# Side-chain replacements in a minibinder against a chagasin domain protein

The target is a proteinase inhibitor I42 chagasin domain-containing protein from Alphaproteobacteria, or possibly one domain of it.

Target sequence: MRAWFVALALICAGPMAMAQTTPLAAPSPEGAIRVAASQDGEMVHAPVGSAIALELQATASTGTSWSVAQKPDNLGEPTQLSGPTSQNAGGRPLLGAPRWQVFVFDVSAAGGGPLVLEKKGRDGAVVETFTINVMAH

Starting 67-residue minibinder: SVFDDFMAFARGFQDPELRREAERIARELEREYRRAGGRPEDEERALETFQREMNRLLREFRRRAAQ

In silico complex, binder last:
């Protein structure tokens, strides 16, 4: 009986909390092969002439950002794109929320290997890594 | 050839059981590519299947390494 009343209160709170923010897609180029942060450790195939967009997030207020630690020779130097990951009901980015940090690599030749990125804080300490195994054909 | 690159990736698994599975998946890609006969949609489907299966094995490898 008493646990039933607690469950009812939780049900009533859910819909109002959902109205607070809207997630925003990464600003990746149209047609790029999108790679999500959840794909850490995966193999990704790509045709020569395509682009790979790594859709990573960093929080500038904590001084963290991603950088390339290792890149296979068949990928070009990355172009970086940024943007908000969410907006509030007023259409503005949330203060302190992570921002997209998208790395776009042109696939210039067949081959591949590990593509490794590191998230570093202001002191240069690595706080996170991201790796995919690129296979271009 | 591109299939040589995919087979080399498969042979890189250090776990013998997972390596045998990875090699089977790479040989299946080659067969499906030949069946596709140059049709782009069928080639892409074969590559998507290969990627999905290989990533399943990579997740299993990481799980075993974490134990």
């Amino acid at each position: 009986m008493r646990a039933w009343f607690v469950a009812l209160a939780l049900i009533c709170a859910g819909p109002m909390a959902m109205a607070q923010t809207t997630p925003l897609a990464a600003p990746s180029p149209e047609g790029a092969i999108r790679v999500a942060a959840s794909q850490d450790g995966e193999m990704v195939h790509a045709p020569v002439g395509s682009a790979i967009a790594l859709e990573l997030q960093a929080t500038a207020s904590t001084g963290t950002s991603w950088s390339v630690a290792q890149k296979p020779d068949n990928l070009g130097e990355p172009t970086q794109l940024s943007g908000p990951t969410s907006q509030n009901a007023g259409g503005r980015p949330l203060l302190g929320a992570p921002r997209w940090q998208v790395f776009v690599f042109d696939v210039s030749a067949a081959g591949g290997g590990p593509l490794v990125l590191e998230k570093k804080g202001r002191d240069g300490a690595v706080v996170e890594t991201f790796t995919i195994n690129v296979m271009a054909h | 050839s591109v299939f040589d690159d995919f087979m080399a990736f498969a042979r890189g698994f250090q776990d013998p059981e997972l390596r045998r599975e990875a090699e089977r998946i790479a040989r299946e890609l080659e067969r499906e590519y030949r069946r596709a006969g140059g049709r782009p949609e069928d080639e892409e489907r074969a590559l998507e299947t290969f990627q999905r299966e290989m990533n399943r094995l990579l997740r299993e490898f990481r799980r075993r390494a974490a134990q």

The site spans two target strand segments, Met43 to His45 and Asn133 to His137, and the adjoining loop residues Gly41 and Glu42. In the starting design, binder helix 1 lies mainly against the second segment, and helix 3 against the first segment and the loop. All structures and binding effects described here are computed, not measured.

1. The first variant changes binder aspartate 5 to proline and phenylalanine 6 to aspartate. Asp5 grazes target Gly111 and Met135, and Phe6 rests on Met135. With this pair, predicted binding stays about where it was, and the starting design is retained. Neither new residue keeps a steady contact, and the binder shifts. Its Val2 and Phe9 leave target His137 and Asn133, respectively, while its Phe13 reaches Asn133 and its Phe50 reaches Met135, which may compensate.

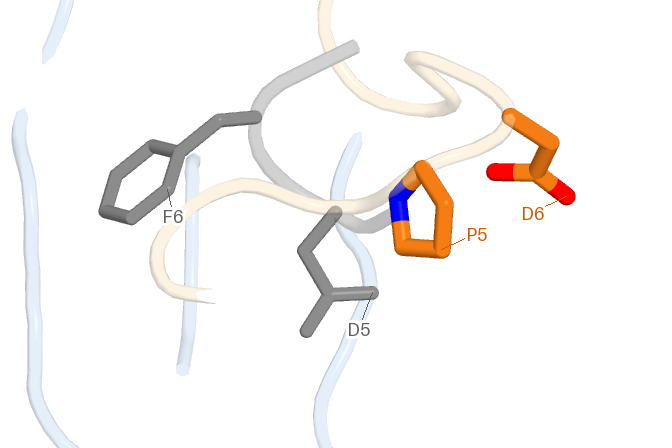
Binder aspartate 5 to proline and phenylalanine 6 to aspartate, with the old binder laid onto the new pose; old side chains are gray, new ones orange, and target residues (none near enough here) blue. Throughout, dashed lines are the polar contacts of just the one model drawn; the text follows the consensus of the predictions, so the two can differ.

2. Binder phenylalanine 9, which lies against target Met43, Asn133 and Met135, is changed to leucine. Judged against the best design so far, the variant's predicted hold is looser. It has no reliable pose. Leucine is also hydrophobic, so the ring's size and flat shape probably matter for bridging the two segments.

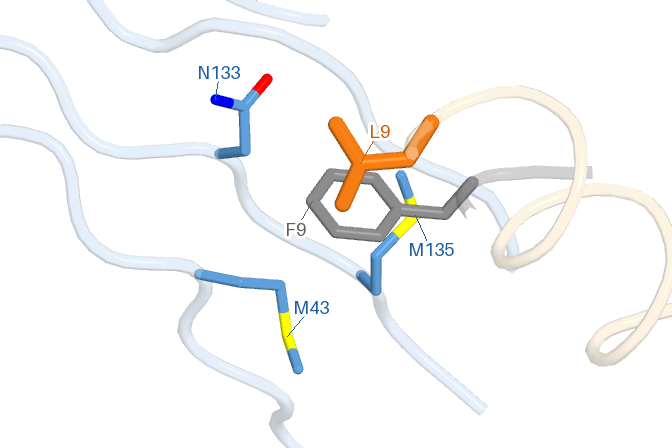
Binder phenylalanine 9 to leucine, beside target Met43, Asn133 and Met135.

3. Here binder valine 2 to phenylalanine and glutamate 48 to serine are examined. Val2 sits against target His137, and Glu48 brushes target His45. Predicted binding is diminished. The binder cannot be placed with confidence, and the effects of added bulk and lost charge cannot be separated.

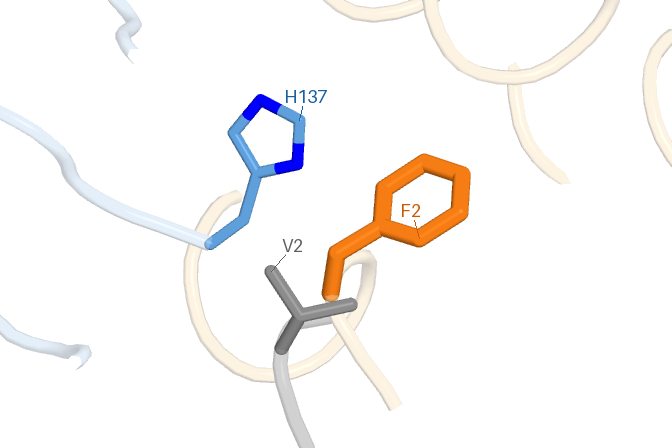
Binder valine 2 to phenylalanine, overlaid on the earlier pose near target His137.

4. This variant changes binder glutamate 48 to arginine and arginine 59 to tyrosine. Glu48 lightly touches target His45, and Arg59 forms a salt bridge with target Glu42. When it comes to these replacements, modelled binding gets worse. No dependable pose emerges. Tyrosine cannot keep the salt bridge, although the charge reversal at position 48 could equally be responsible.

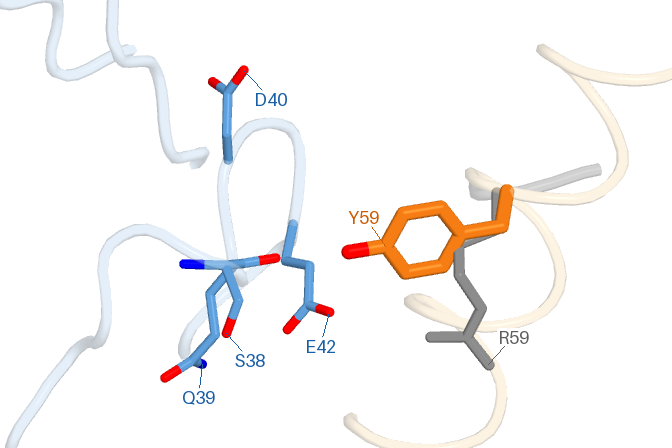
Binder arginine 59 to tyrosine, overlaid on the earlier pose with target Ser38, Gln39, Asp40 and Glu42.

5. Binder glutamate 44 to lysine is paired with glutamate 48 to arginine. Both glutamates only skim target His45. Against the best design so far, the computed hold is looser. The pose is uncertain. All three variants that remove Glu48 fare worse, hinting that an acid suits the neighborhood of His45, but each carries a second replacement.

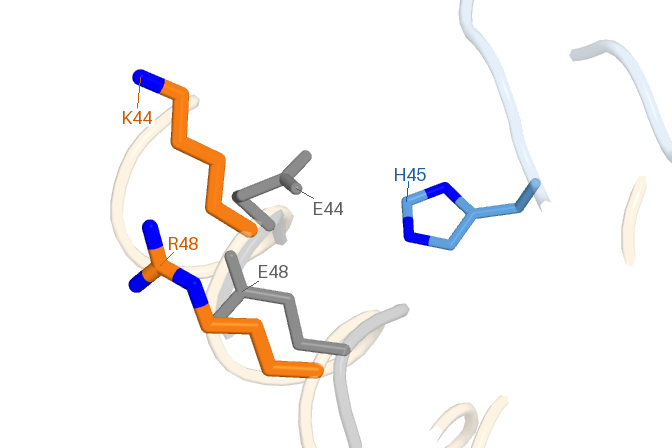
Binder glutamate 44 to lysine and glutamate 48 to arginine, overlaid on the earlier pose near target His45.

6. Here binder aspartate 5 to tyrosine is examined, at a position in marginal contact with target Gly111 and Met135. Predicted binding is diminished by it. No clear binding arrangement results, and a large ring may be hard to accommodate at this edge of the site.

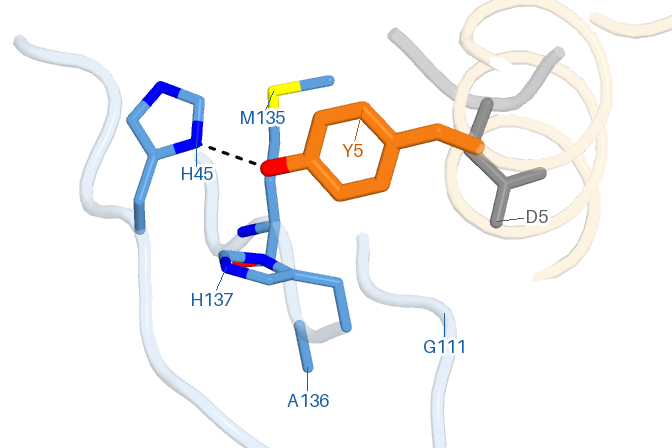
Binder aspartate 5 to tyrosine, with target His45, Gly111, Met135, Ala136 and His137.

7. Binder leucine 47 to serine accompanies glutamine 51 to histidine. Leu47 leans on target His45, while Gln51 contacts target Met43 and His45 and hydrogen-bonds to the latter's backbone. With these replacements, predicted binding gets worse. The binder's placement is unresolved. Losing either the nonpolar cover on His45 or the glutamine's contacts could account for the decline.

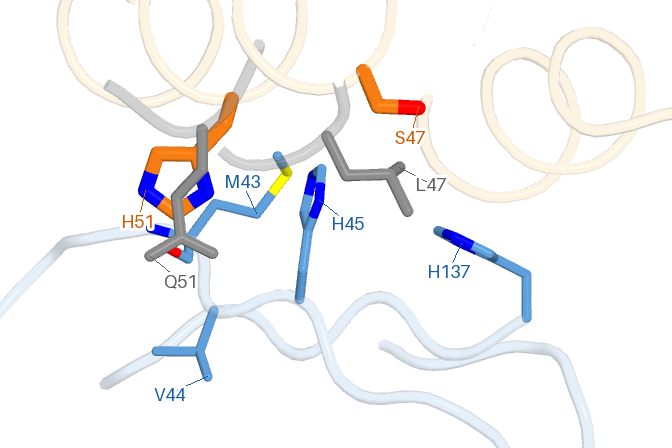
Binder leucine 47 to serine and glutamine 51 to histidine, with target Met43, Val44, His45 and His137.

8. This variant changes binder phenylalanine 13 to leucine and leucine 47 to isoleucine. Phe13, in a loop, has no lasting target contact, and Leu47 rests on target His45. Judged against the best design so far, the predicted hold is firmer, and both replacements are carried forward. Ile47 touches both His45 and His137 of the target, and binder Phe50 gains target Met135, although binder Gln51 loses its backbone hydrogen bond. Isoleucine's branching may fit the histidine pair better, but Leu13 could also contribute.

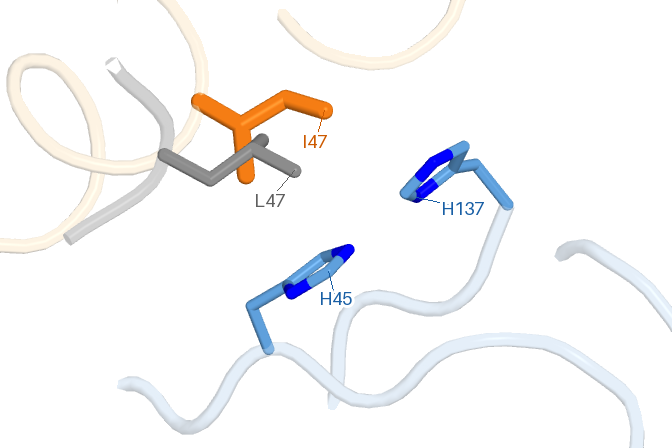
Binder leucine 47 to isoleucine, beside target His45 and His137.

9. Here binder phenylalanine 6 to methionine is examined, where the ring lies against target Met135. Modelled binding is enhanced, and the replacement is kept. Met6 retains that contact, while binder Asp5 gains target His137 and binder Phe9 gains target Val134. A flexible nonpolar chain plausibly lets helix 1 settle more closely onto the strand.

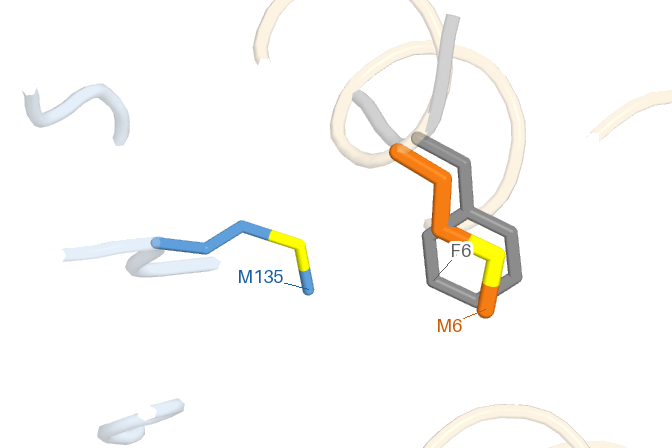
Binder phenylalanine 6 to methionine, beside target Met135.

10. Binder glutamine 14, a loop residue without a stable target contact, is changed to glutamate. When it comes to this replacement, predicted binding is about the same, and Gln14 is retained. The glutamate also makes no steady contact, which probably explains why its charge matters little.

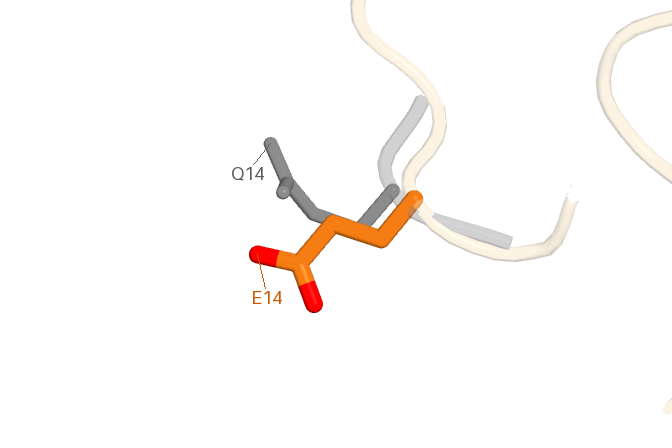
Binder glutamine 14 to glutamate, with no target residue near enough to draw.

11. Binder isoleucine 47 to asparagine is combined with phenylalanine 50 to tyrosine. Ile47 contacts target His45 and His137, and Phe50 covers target Met43 and Met135. Relative to the best design so far, the expected hold is far looser. No trustworthy pose is found. Both replacements put polar groups where nonpolar side chains were packed, a likely cost that cannot be assigned to either alone.

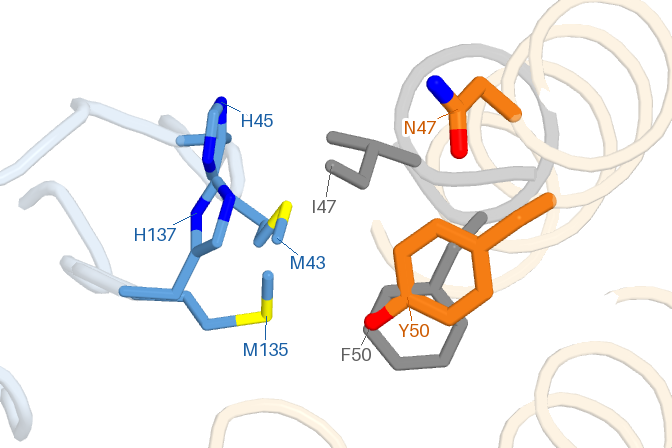
Binder isoleucine 47 to asparagine and phenylalanine 50 to tyrosine, overlaid on the earlier pose with target Met43, His45, Met135 and His137.

12. Here binder phenylalanine 9 to aspartate and isoleucine 47 to valine are examined. Phe9 spans target Met43, Asn133, Val134 and Met135, and Ile47 meets target His45 and His137. Predicted binding is greatly diminished. The variant lacks a well-defined pose. A charge facing the methionines is a likely cause, though the shorter valine may add to the loss.

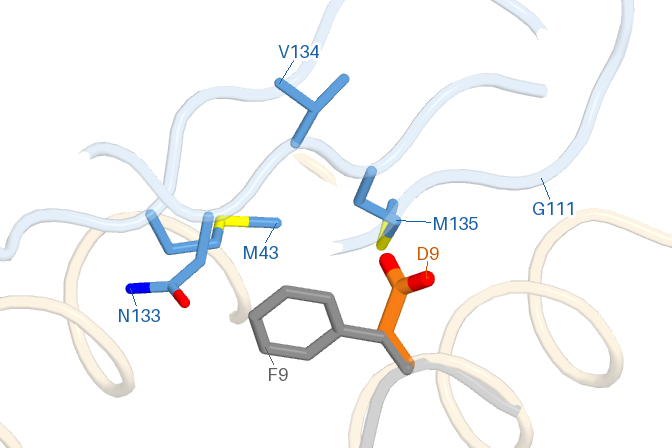
Binder phenylalanine 9 to aspartate, overlaid on the earlier pose with target Met43, Gly111, Asn133, Val134 and Met135.

13. This variant changes binder phenylalanine 9 to serine and asparagine 55 to isoleucine. Phe9 occupies the patch around the target methionines, while Asn55 touches target Glu42 and Met43 and hydrogen-bonds to the Met43 backbone. With this pair, computed binding gets much worse. The complex cannot be modelled confidently. Serine cannot fill the ring's space and an isoleucine side chain cannot hydrogen-bond, so either may be responsible.

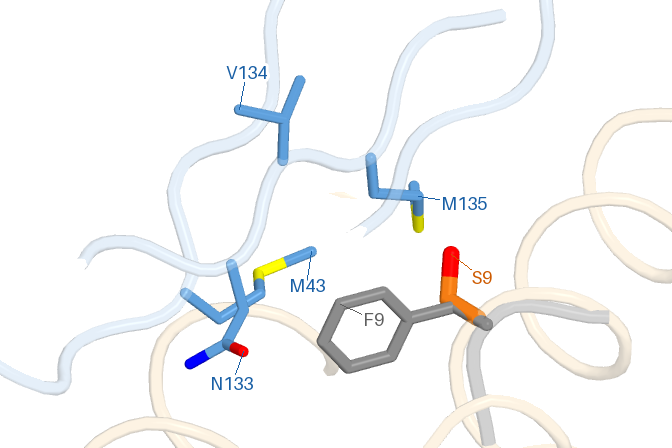
Binder phenylalanine 9 to serine, overlaid on the earlier pose with target Met43, Asn133, Val134 and Met135.

14. Binder aspartate 5 to serine accompanies glycine 12 to glutamine. Asp5 lies against target His137, and Gly12 has no persistent contact. Judged against the best design so far, the predicted hold is firmer, and both replacements are adopted. Ser5 keeps the His137 contact, and Gln12 just reaches target Gly112, Gly113 and Val134. A small neutral residue may suit position 5, and replacing glycine may steady helix 1, but neither effect is isolated.

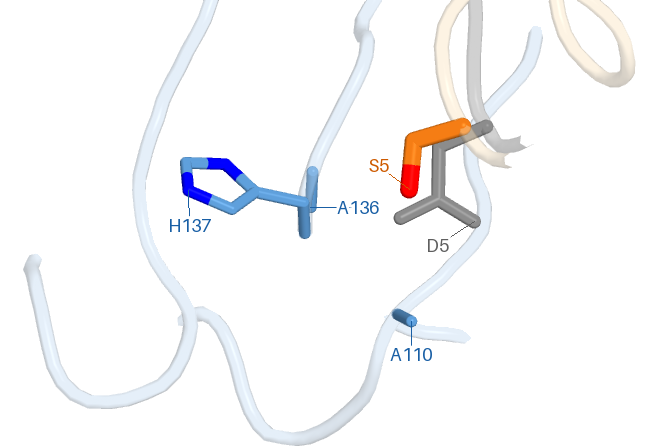
Binder aspartate 5 to serine, with target Ala110, Ala136 and His137.

15. Here binder valine 2 to histidine and serine 5 to leucine are examined. Both existing residues sit against target His137. Modelled binding is sharply diminished. Both new residues still touch His137, and binder Ile47 gains target Met135, so the contacts do not explain the loss. Together with the tyrosine variant, it hints that position 5 tolerates bulk poorly, although His2 may be the cause.

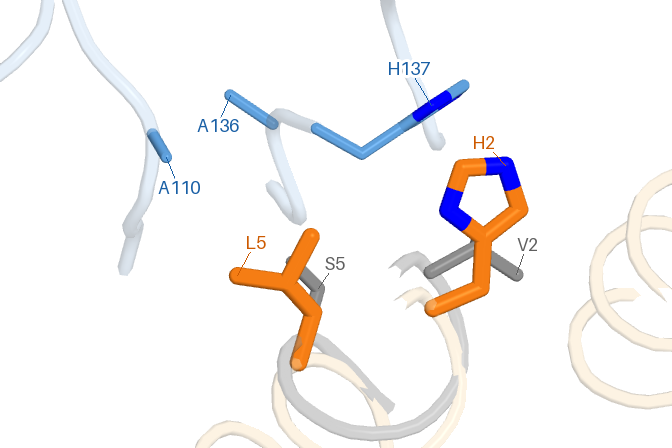
Binder valine 2 to histidine and serine 5 to leucine, with target Ala110, Ala136 and His137.

16. This variant changes binder methionine 7 to leucine and phenylalanine 61 to histidine. Neither existing residue engages the target steadily. When it comes to this pair, predicted binding gets better, and both are kept. The new residues also stay off the interface, but binder Glu48 gains a hydrogen bond to target His45, and binder Gln51 renews its packing there. The benefit is presumably indirect, perhaps through adjusted helix packing.

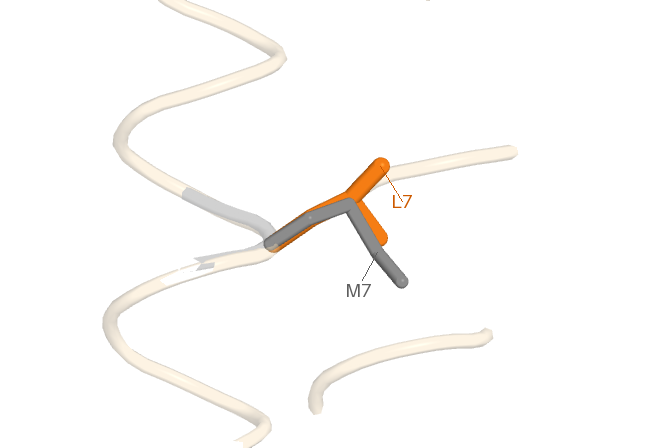
Binder methionine 7 to leucine, with no target residue near enough to draw.

The best design overall is variant 16, which is predicted to bind far better than the starting design and has a confidently modelled interface. It carries Ser5, Met6, Leu7, Gln12, Leu13, Ile47 and His61.

Final sequence: SVFDSMLAFARQLQDPELRREAERIARELEREYRRAGGRPEDEERAIETFQREMNRLLREHRRRAAQ

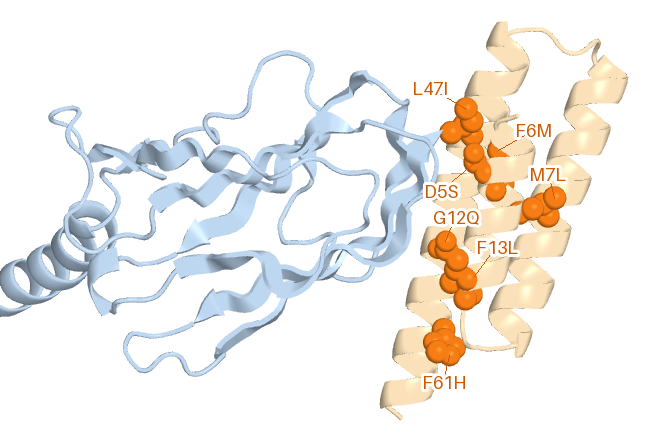
The final complex, with the target pale blue, the binder pale orange and side chains that differ from the start as orange spheres.

The predictions favor a nonpolar center over target Met43 and Met135, built from binder Phe9, Phe50 and a flexible Met6. Around target His45 and His137, they favor a branched hydrophobic residue such as binder Ile47, compact side chains such as Val2 and Ser5, and a hydrogen-bonding Glu48. In the final model, the polar binder residues Gln51, Asn55 and Arg62 hydrogen-bond to the target backbone at His45, Met43 and Gly41, respectively, and binder Leu58 adds packing on Met43.

The predictions disfavor giving up the ring at binder position 9 or placing a bulky residue at position 5. On the weaker evidence of paired replacements, they also disfavor polar groups at positions 47 and 50, rings at position 2, positive charge near target His45, and removal of the amides at positions 51 and 55.